Nanobody design against S-adenosylmethionine decarboxylase proenzyme

The target is a bacterial S-adenosylmethionine decarboxylase proenzyme.

Target sequence: MAEDVQHKHLIVRAEVSEPPKDKLDTKIWMMELIENIGMKLLKGPYAEYVTKEGNKGVTCVAIIETSHLAMHVWDEVDPALLQLDVYTCGPLDPQLVFSAMQVWKPVKIEWKFLDREYNLKQLDANPFPSPGGP

Starting nanobody, numbered sequentially along the chain: EVQLQESGGGLVQAGGSLRLSCAASGRTSSILGMGWFRQAPGKEREFVAEIKWIIGTTYYADSVKGRFTISRDNAKNTVYLQMNSLKPEDTAVYYCAARDVETREYDYWGQGTQVTVSS

The predicted pose of the binder on its target:
Amino acid sequence: MAEDVQHKHLIVRAEVSEPPKDKLDTKIWMMELIENIGMKLLKGPYAEYVTKEGNKGVTCVAIIETSHLAMHVWDEVDPALLQLDVYTCGPLDPQLVFSAMQVWKPVKIEWKFLDREYNLKQLDANPFPSPGGP
Amino acid sequence: EVQLQESGGGLVQAGGSLRLSCAASGRTSSILGMGWFRQAPGKEREFVAEIKWIIGTTYYADSVKGRFTISRDNAKNTVYLQMNSLKPEDTAVYYCAARDVETREYDYWGQGTQVTVSS
């Protein structure tokens, strides 16, 4: 039987020194991540490289059962900015996502991990919002 | 078309080690991941190990965990299977296989290499 439905959302902002640029490599990376986190791919991934000056970078999205992943990269700065959304209808271990990102050589990873079933509850985050507090 | 060529099989005493290699050629951009399977005489082919091509995550059958290690060399389009602490029950023909990016199935297979572990 499938696991009970959950509503987990990992939101990631990263600065990476070796960003993805190739559409095919990016699609394969996302397919591998989807398998690693235990989700079923339904459509895509779809990837494009945006060539407009000031907004260059690869964008990749996928539909999974019954949620999504989306990644957007801005590669005109070094380190490049990488934004990643991983929303699952099942359990999610954020460490699997961070491990997959190591291929991009992150120098900084900021993230929030939410349970979205009720009240958009934050389960964990880095950086933590305030020093010394809960 | 993807073509896979195994090497490194042979005869080894129980407790010994072997390293198998599998070189991929042709349309290697069609590969989602690579792995090893084995088939002993009179038995069904079984999964041994898999490595994801971009991320590099590895997976192992329970019967080989802690003894076998799968790895890859990106520059050579090659995967390896390091087999340590070999047992007679590891005797089999070992097949390299690759998953197709479109079907996500193991569609490409090598011809196999014999591994024989004597007691």

All structures here are computed, so every effect on binding is a prediction and not a measurement.

1. Ile54Leu, in the binder's CDR2, gives a poorer predicted binder, and the starting design remains the running best. Isoleucine lies against target Ile28, Trp29 and Glu32. Leucine keeps the backbone hydrogen bond to Glu32 but packs only against Ile28. The two side chains are equal in size, so the position of the branch probably matters to the fit.

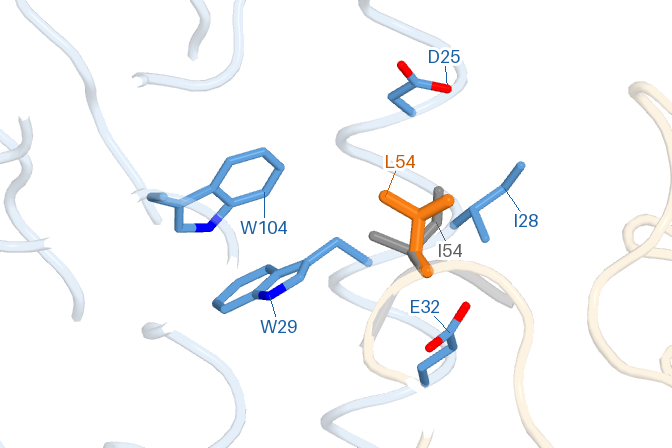
Ile54Leu beside target Asp25, Ile28, Trp29, Glu32 and Trp104, with the old side chain gray, the new one orange and target residues blue. Only one of the repeated predictions is pictured each time, with dashes for its possible hydrogen bonds; only those that persist from model to model count as bonds in the text.

2. Leu32His, in CDR1, leaves the modelled interface about as good as before and is not kept. Leucine only grazes the target, whereas histidine rests against target Met31. Binder Gly56 gains a backbone hydrogen bond to target Glu32, while binder Arg99 loses its salt bridge to target Glu35. The gains and the loss may offset each other.

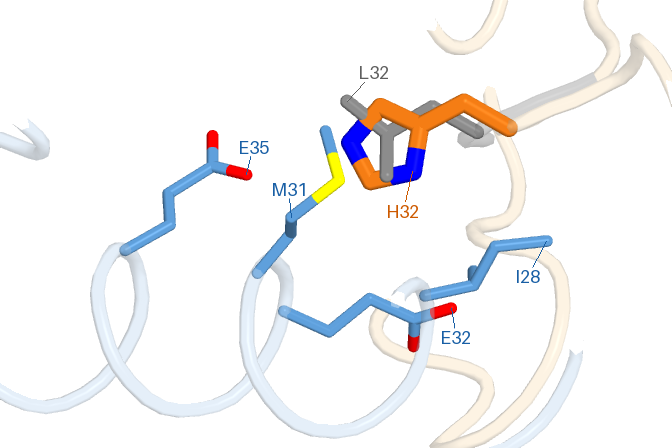
Leu32His with target Ile28, Met31, Glu32 and Glu35.

3. With Ile55Tyr, in CDR2, the modelled interface deteriorates sharply, so isoleucine stays. It sits among target Trp29, Glu32, Leu33 and Ala100, with a backbone hydrogen bond to Glu32. The tyrosine variant cannot be placed reliably. Its ring may be too large for this mostly nonpolar patch of helical surface.

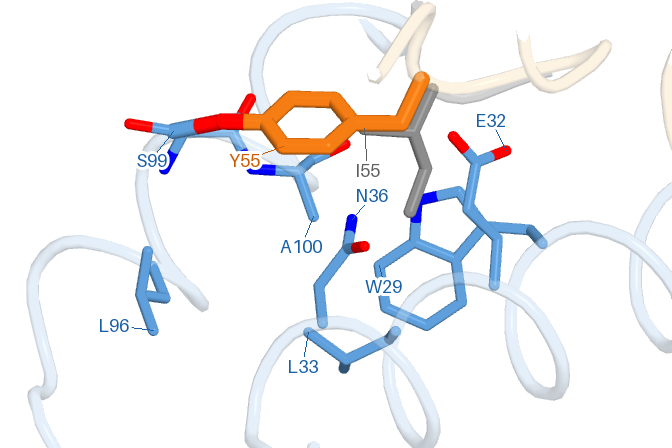
Ile55Tyr with nearby target residues, including Trp29, Glu32, Leu33 and Ala100.

4. Ile55Thr makes neither a better nor a poorer predicted binder, and the running best stands. Threonine loses touch with target Leu33 but retains the other contacts and adds a hydrogen bond to target Glu32. It branches near the backbone as isoleucine does, which plausibly preserves the fit while its hydroxyl compensates for the lost packing.

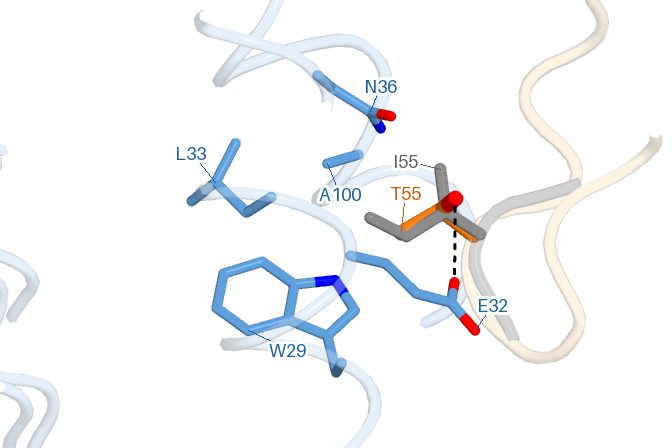
Ile55Thr among target Trp29, Glu32, Leu33, Asn36 and Ala100.

5. Thr57Arg, in CDR2, yields a far poorer predicted binder and is dropped. Threonine lies against target Asn36 and hydrogen-bonds to it. With arginine there is no dependable model of the complex, so it is only an inference that a long, charged side chain cannot be accommodated here.

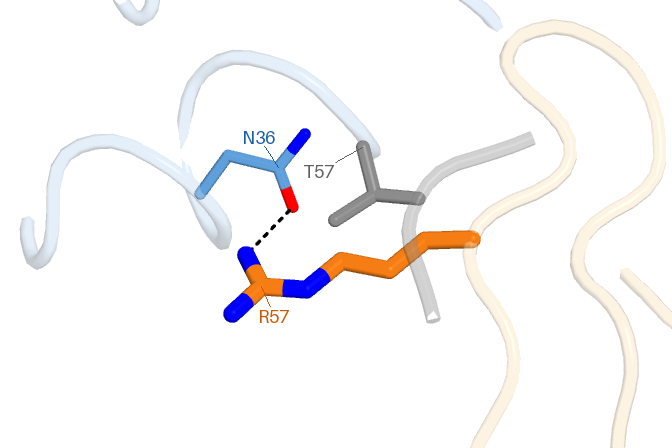
Thr57Arg beside target Asn36.

6. After Tyr59Trp, in CDR2, the modelled interface holds about level, and tyrosine is retained. Its hydrogen bond to target Asn36 disappears, and tryptophan finds no lasting contact in exchange. That bond therefore seems to contribute little in this design.

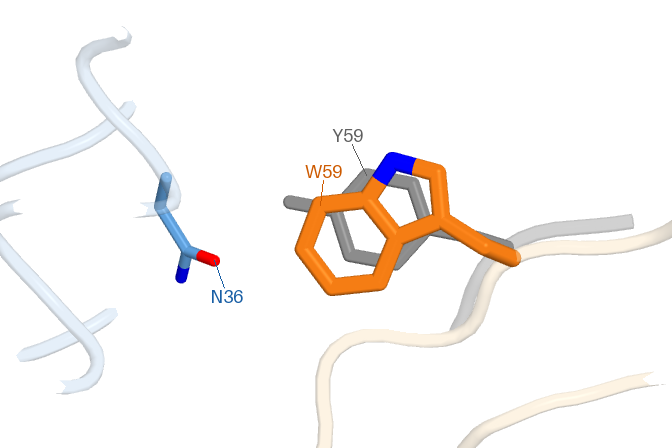
Tyr59Trp beside target Asn36.

7. Leu32Lys produces a poorer predicted binder and is not carried forward. Leucine brushes target Ile28, Met31, Glu32 and Glu35, while the lysine variant has no trustworthy placement. Nearby glutamates are apparently not enough to make a positive charge useful here, though no contacts are available to show why.

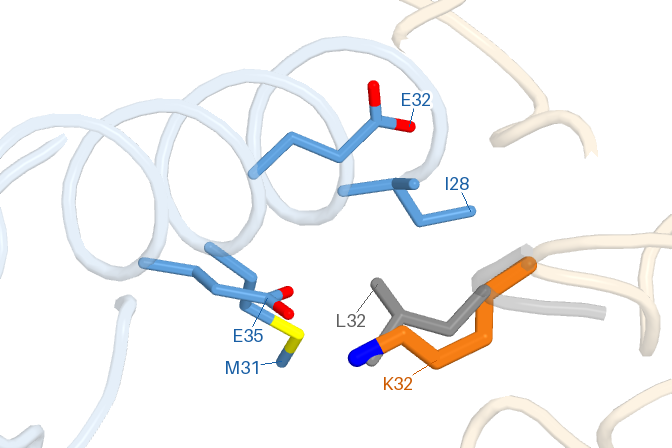
Leu32Lys with target Ile28, Met31, Glu32 and Glu35.

8. With Ile54Arg the modelled interface deteriorates, leaving the starting design as the running best. Arginine retains the packing against target Ile28, Trp29 and Glu32 and the backbone hydrogen bond, and adds a salt bridge to target Asp25. The contacts do not explain the decline, and they show that an extra salt bridge is no guarantee of a predicted gain.

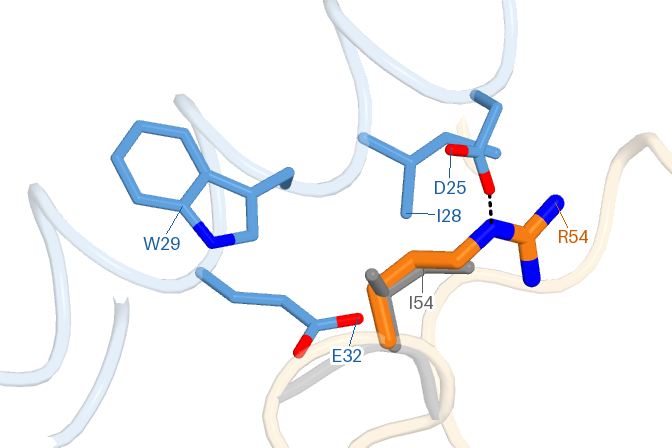
Ile54Arg with target Asp25, Ile28, Trp29 and Glu32.

9. Thr57Ser improves the modelled interface, and this variant becomes the running best. Serine keeps the hydrogen bond to target Asn36 without threonine's packing against that residue. Taken with the arginine result, this suggests a tight spot where a hydroxyl is useful and even an extra methyl group is a burden.

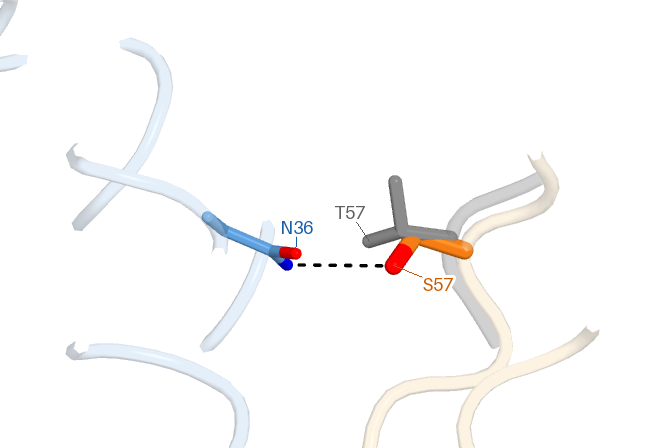
Thr57Ser beside target Asn36.

10. Leu32Thr is a poorer predicted binder than the new running best and is set aside. Leucine now rests against target Met31, whereas threonine contacts target Ile28 instead. Histidine also reached Met31 and was tolerated, so the position may prefer an uncharged side chain long enough to meet the methionine.

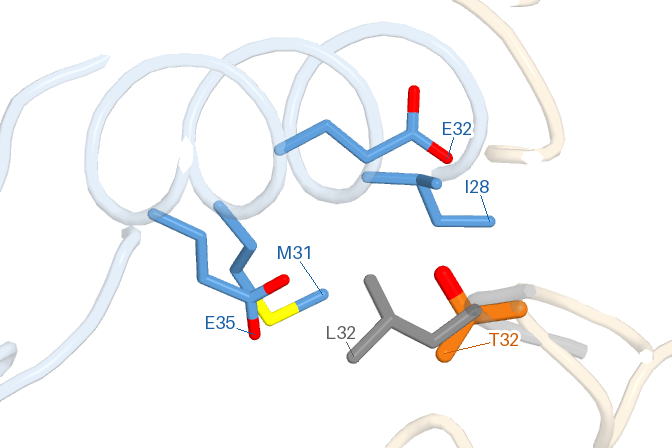
Leu32Thr with target Ile28, Met31, Glu32 and Glu35.

11. Lys52Gln, in CDR2, makes a better predicted binder and joins Thr57Ser in the running best. Both side chains lie against target Glu32, but glutamine trades lysine's salt bridge with target Glu35 for a hydrogen bond to target Asn36. A neutral amide may suit this site because it is less costly to shield from water than a charge.

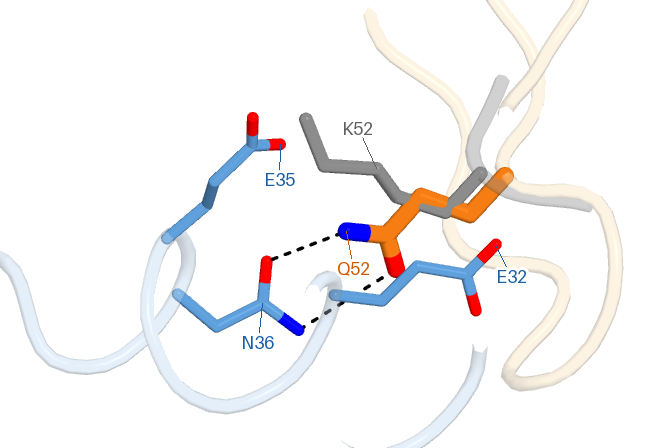
Lys52Gln with target Glu32, Glu35 and Asn36.

12. Ser29Phe, in CDR1, makes no appreciable difference to the modelled interface and is not adopted. Serine and phenylalanine alike only skim target Leu24. The added nonpolar bulk seems to find nothing to settle against at this edge of the site.

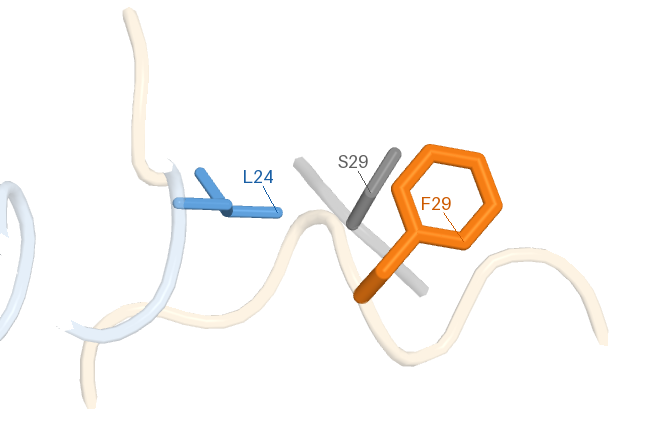
Ser29Phe near target Leu24.

13. Gln52Asn gives a comparable predicted binder, so glutamine stays. Asparagine preserves both the packing against target Glu32 and the hydrogen bond to target Asn36. The amide group appears to matter more than the exact length of the side chain.

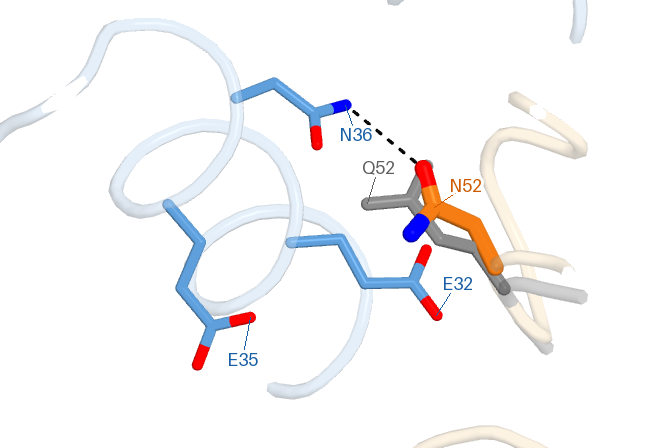
Gln52Asn with target Glu32, Glu35 and Asn36.

14. Ile55Gly causes the modelled interface to deteriorate severely and is discarded. The backbone hydrogen bond to target Glu32 survives, but the packing against target Trp29, Glu32, Leu33 and Ala100 is gone. Binder Leu32 and Arg104 also come away from target Met31. Alongside tyrosine and threonine, this suggests that the position needs a side chain of moderate size, which may help seat the other loops.

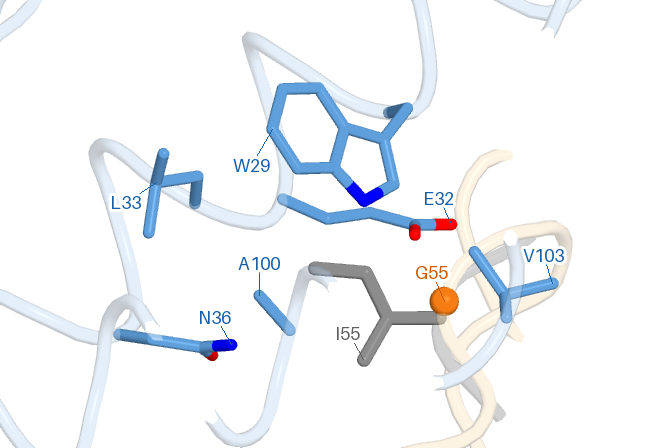
Ile55Gly among target Trp29, Glu32, Leu33, Asn36, Ala100 and Val103.

15. Arg99His, in CDR3, results in a poorer predicted binder, and arginine is kept. The salt bridge to target Glu35 vanishes, histidine makes no stable contact, and binder Val101 and Arg104 lose target Met31. Binder Glu50 now sits near the similarly charged Glu35. New contacts from binder Leu32 to target Ile28 and from binder Gln52 to Glu35 apparently fail to compensate.

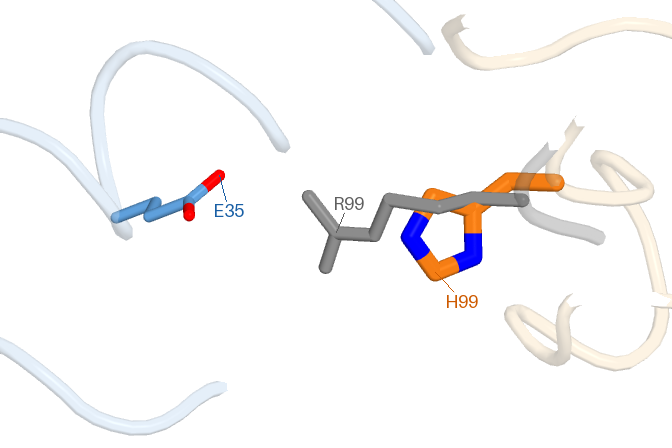
Arg99His beside target Glu35.

16. With Ile54Lys the modelled interface neither improves nor deteriorates, and isoleucine remains. In the running best it lies against target Asp25, Ile28 and Trp29. Lysine keeps those contacts and the backbone hydrogen bond to target Glu32, and forms a salt bridge with Asp25. As with arginine, tried in the starting design, that charge pair brings no net predicted benefit.

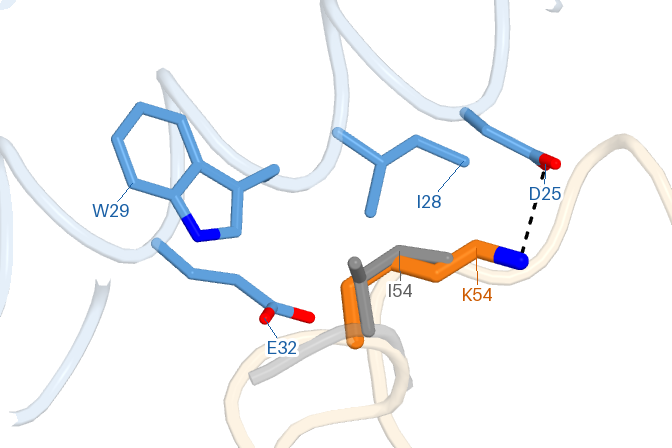
Ile54Lys with target Asp25, Ile28, Trp29 and Glu32.

17. Arg99Glu makes the modelled interface deteriorate and is not retained. Glutamate cannot replace the salt bridge to target Glu35 and has no persistent target contact. As with histidine, binder Leu32 meets target Ile28, while binder Gln52 hydrogen-bonds to Glu35 and binder Glu50 lies close to it. Packing against target Met31 survives this time, pointing to the lost positive charge as the likely shared cause.

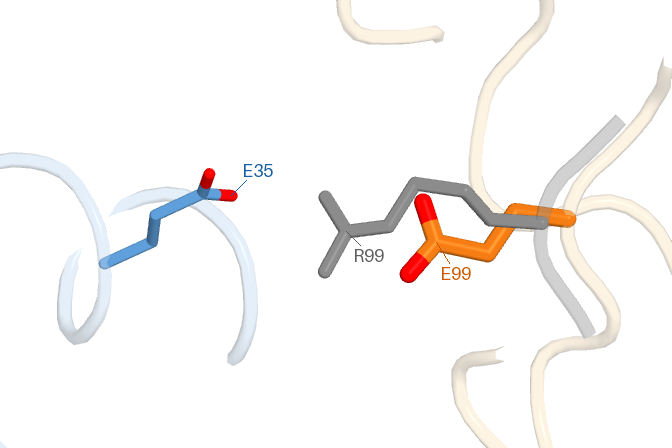
Arg99Glu beside target Glu35.

18. Ile31Phe, in CDR1, gives a better predicted binder and enters the running best. Phenylalanine, like isoleucine, makes only glancing contact with target Ile28. Elsewhere, binder Val101 gains packing against Ile28, and binder Glu50 comes near target Glu35, a normally unfavorable pairing. The benefit may be an indirect adjustment of the loops, but the contacts do not establish this.

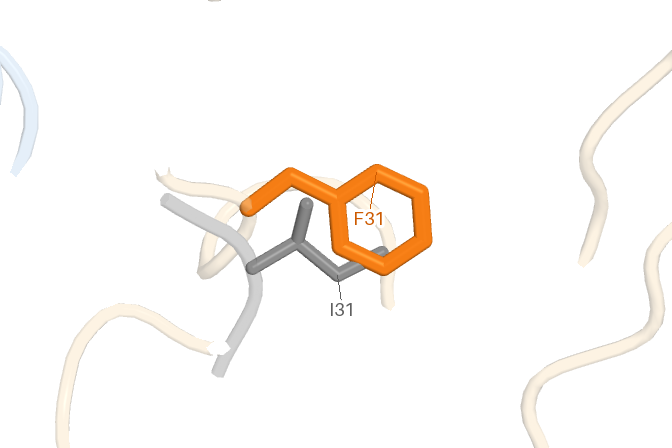
Ile31Phe, with no target residue close enough to be drawn.

The best design overall is Ile31Phe/Lys52Gln/Thr57Ser. It is a far better predicted binder than the starting nanobody, and its interface is modelled with confidence.

Final sequence: EVQLQESGGGLVQAGGSLRLSCAASGRTSSFLGMGWFRQAPGKEREFVAEIQWIIGSTYYADSVKGRFTISRDNAKNTVYLQMNSLKPEDTAVYYCAARDVETREYDYWGQGTQVTVSS

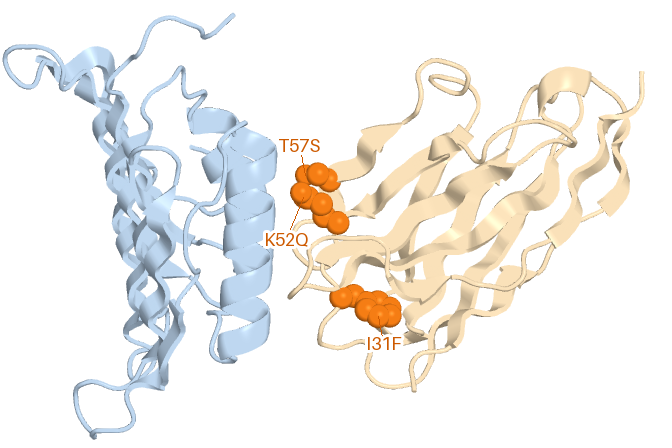
The whole final complex, with the target pale blue, the binder pale orange and the side chains of Ile31Phe/Lys52Gln/Thr57Ser as orange spheres.

The predictions favor a binder that lays CDR2 along the target helix running through Ile28, Trp29, Glu32 and Asn36, with backbone hydrogen bonds from binder Trp53, Ile54 and Ile55 to Glu32. Binder position 55 calls for a compact, branched side chain, isoleucine or threonine, facing target Trp29 and Ala100. At binder position 54, nothing tried surpasses isoleucine, although lysine matches it. Toward target Asn36, neutral polar groups are favored: an amide at binder position 52 and a small hydroxyl side chain at 57.

Outside CDR2, the models favor binder Arg99 opposite target Glu35. Both replacements set the design back, although the salt bridge itself disappears without net cost in the Leu32His trial. Binder Leu32, Val101 and Arg104 cover target Met31, and phenylalanine is preferred at binder position 31 despite scarcely reaching the target.

The changes predicted to be most damaging are tyrosine or glycine at binder position 55 and arginine at 57. Leucine or arginine at 54, lysine or threonine at 32, and histidine or glutamate at 99 are also disfavored, while added aromatic bulk at 29 or 59 offers no predicted gain. Although this face of the target is acidic, no trial that adds a positive charge improves the modelled interface, and close fit appears to count for more.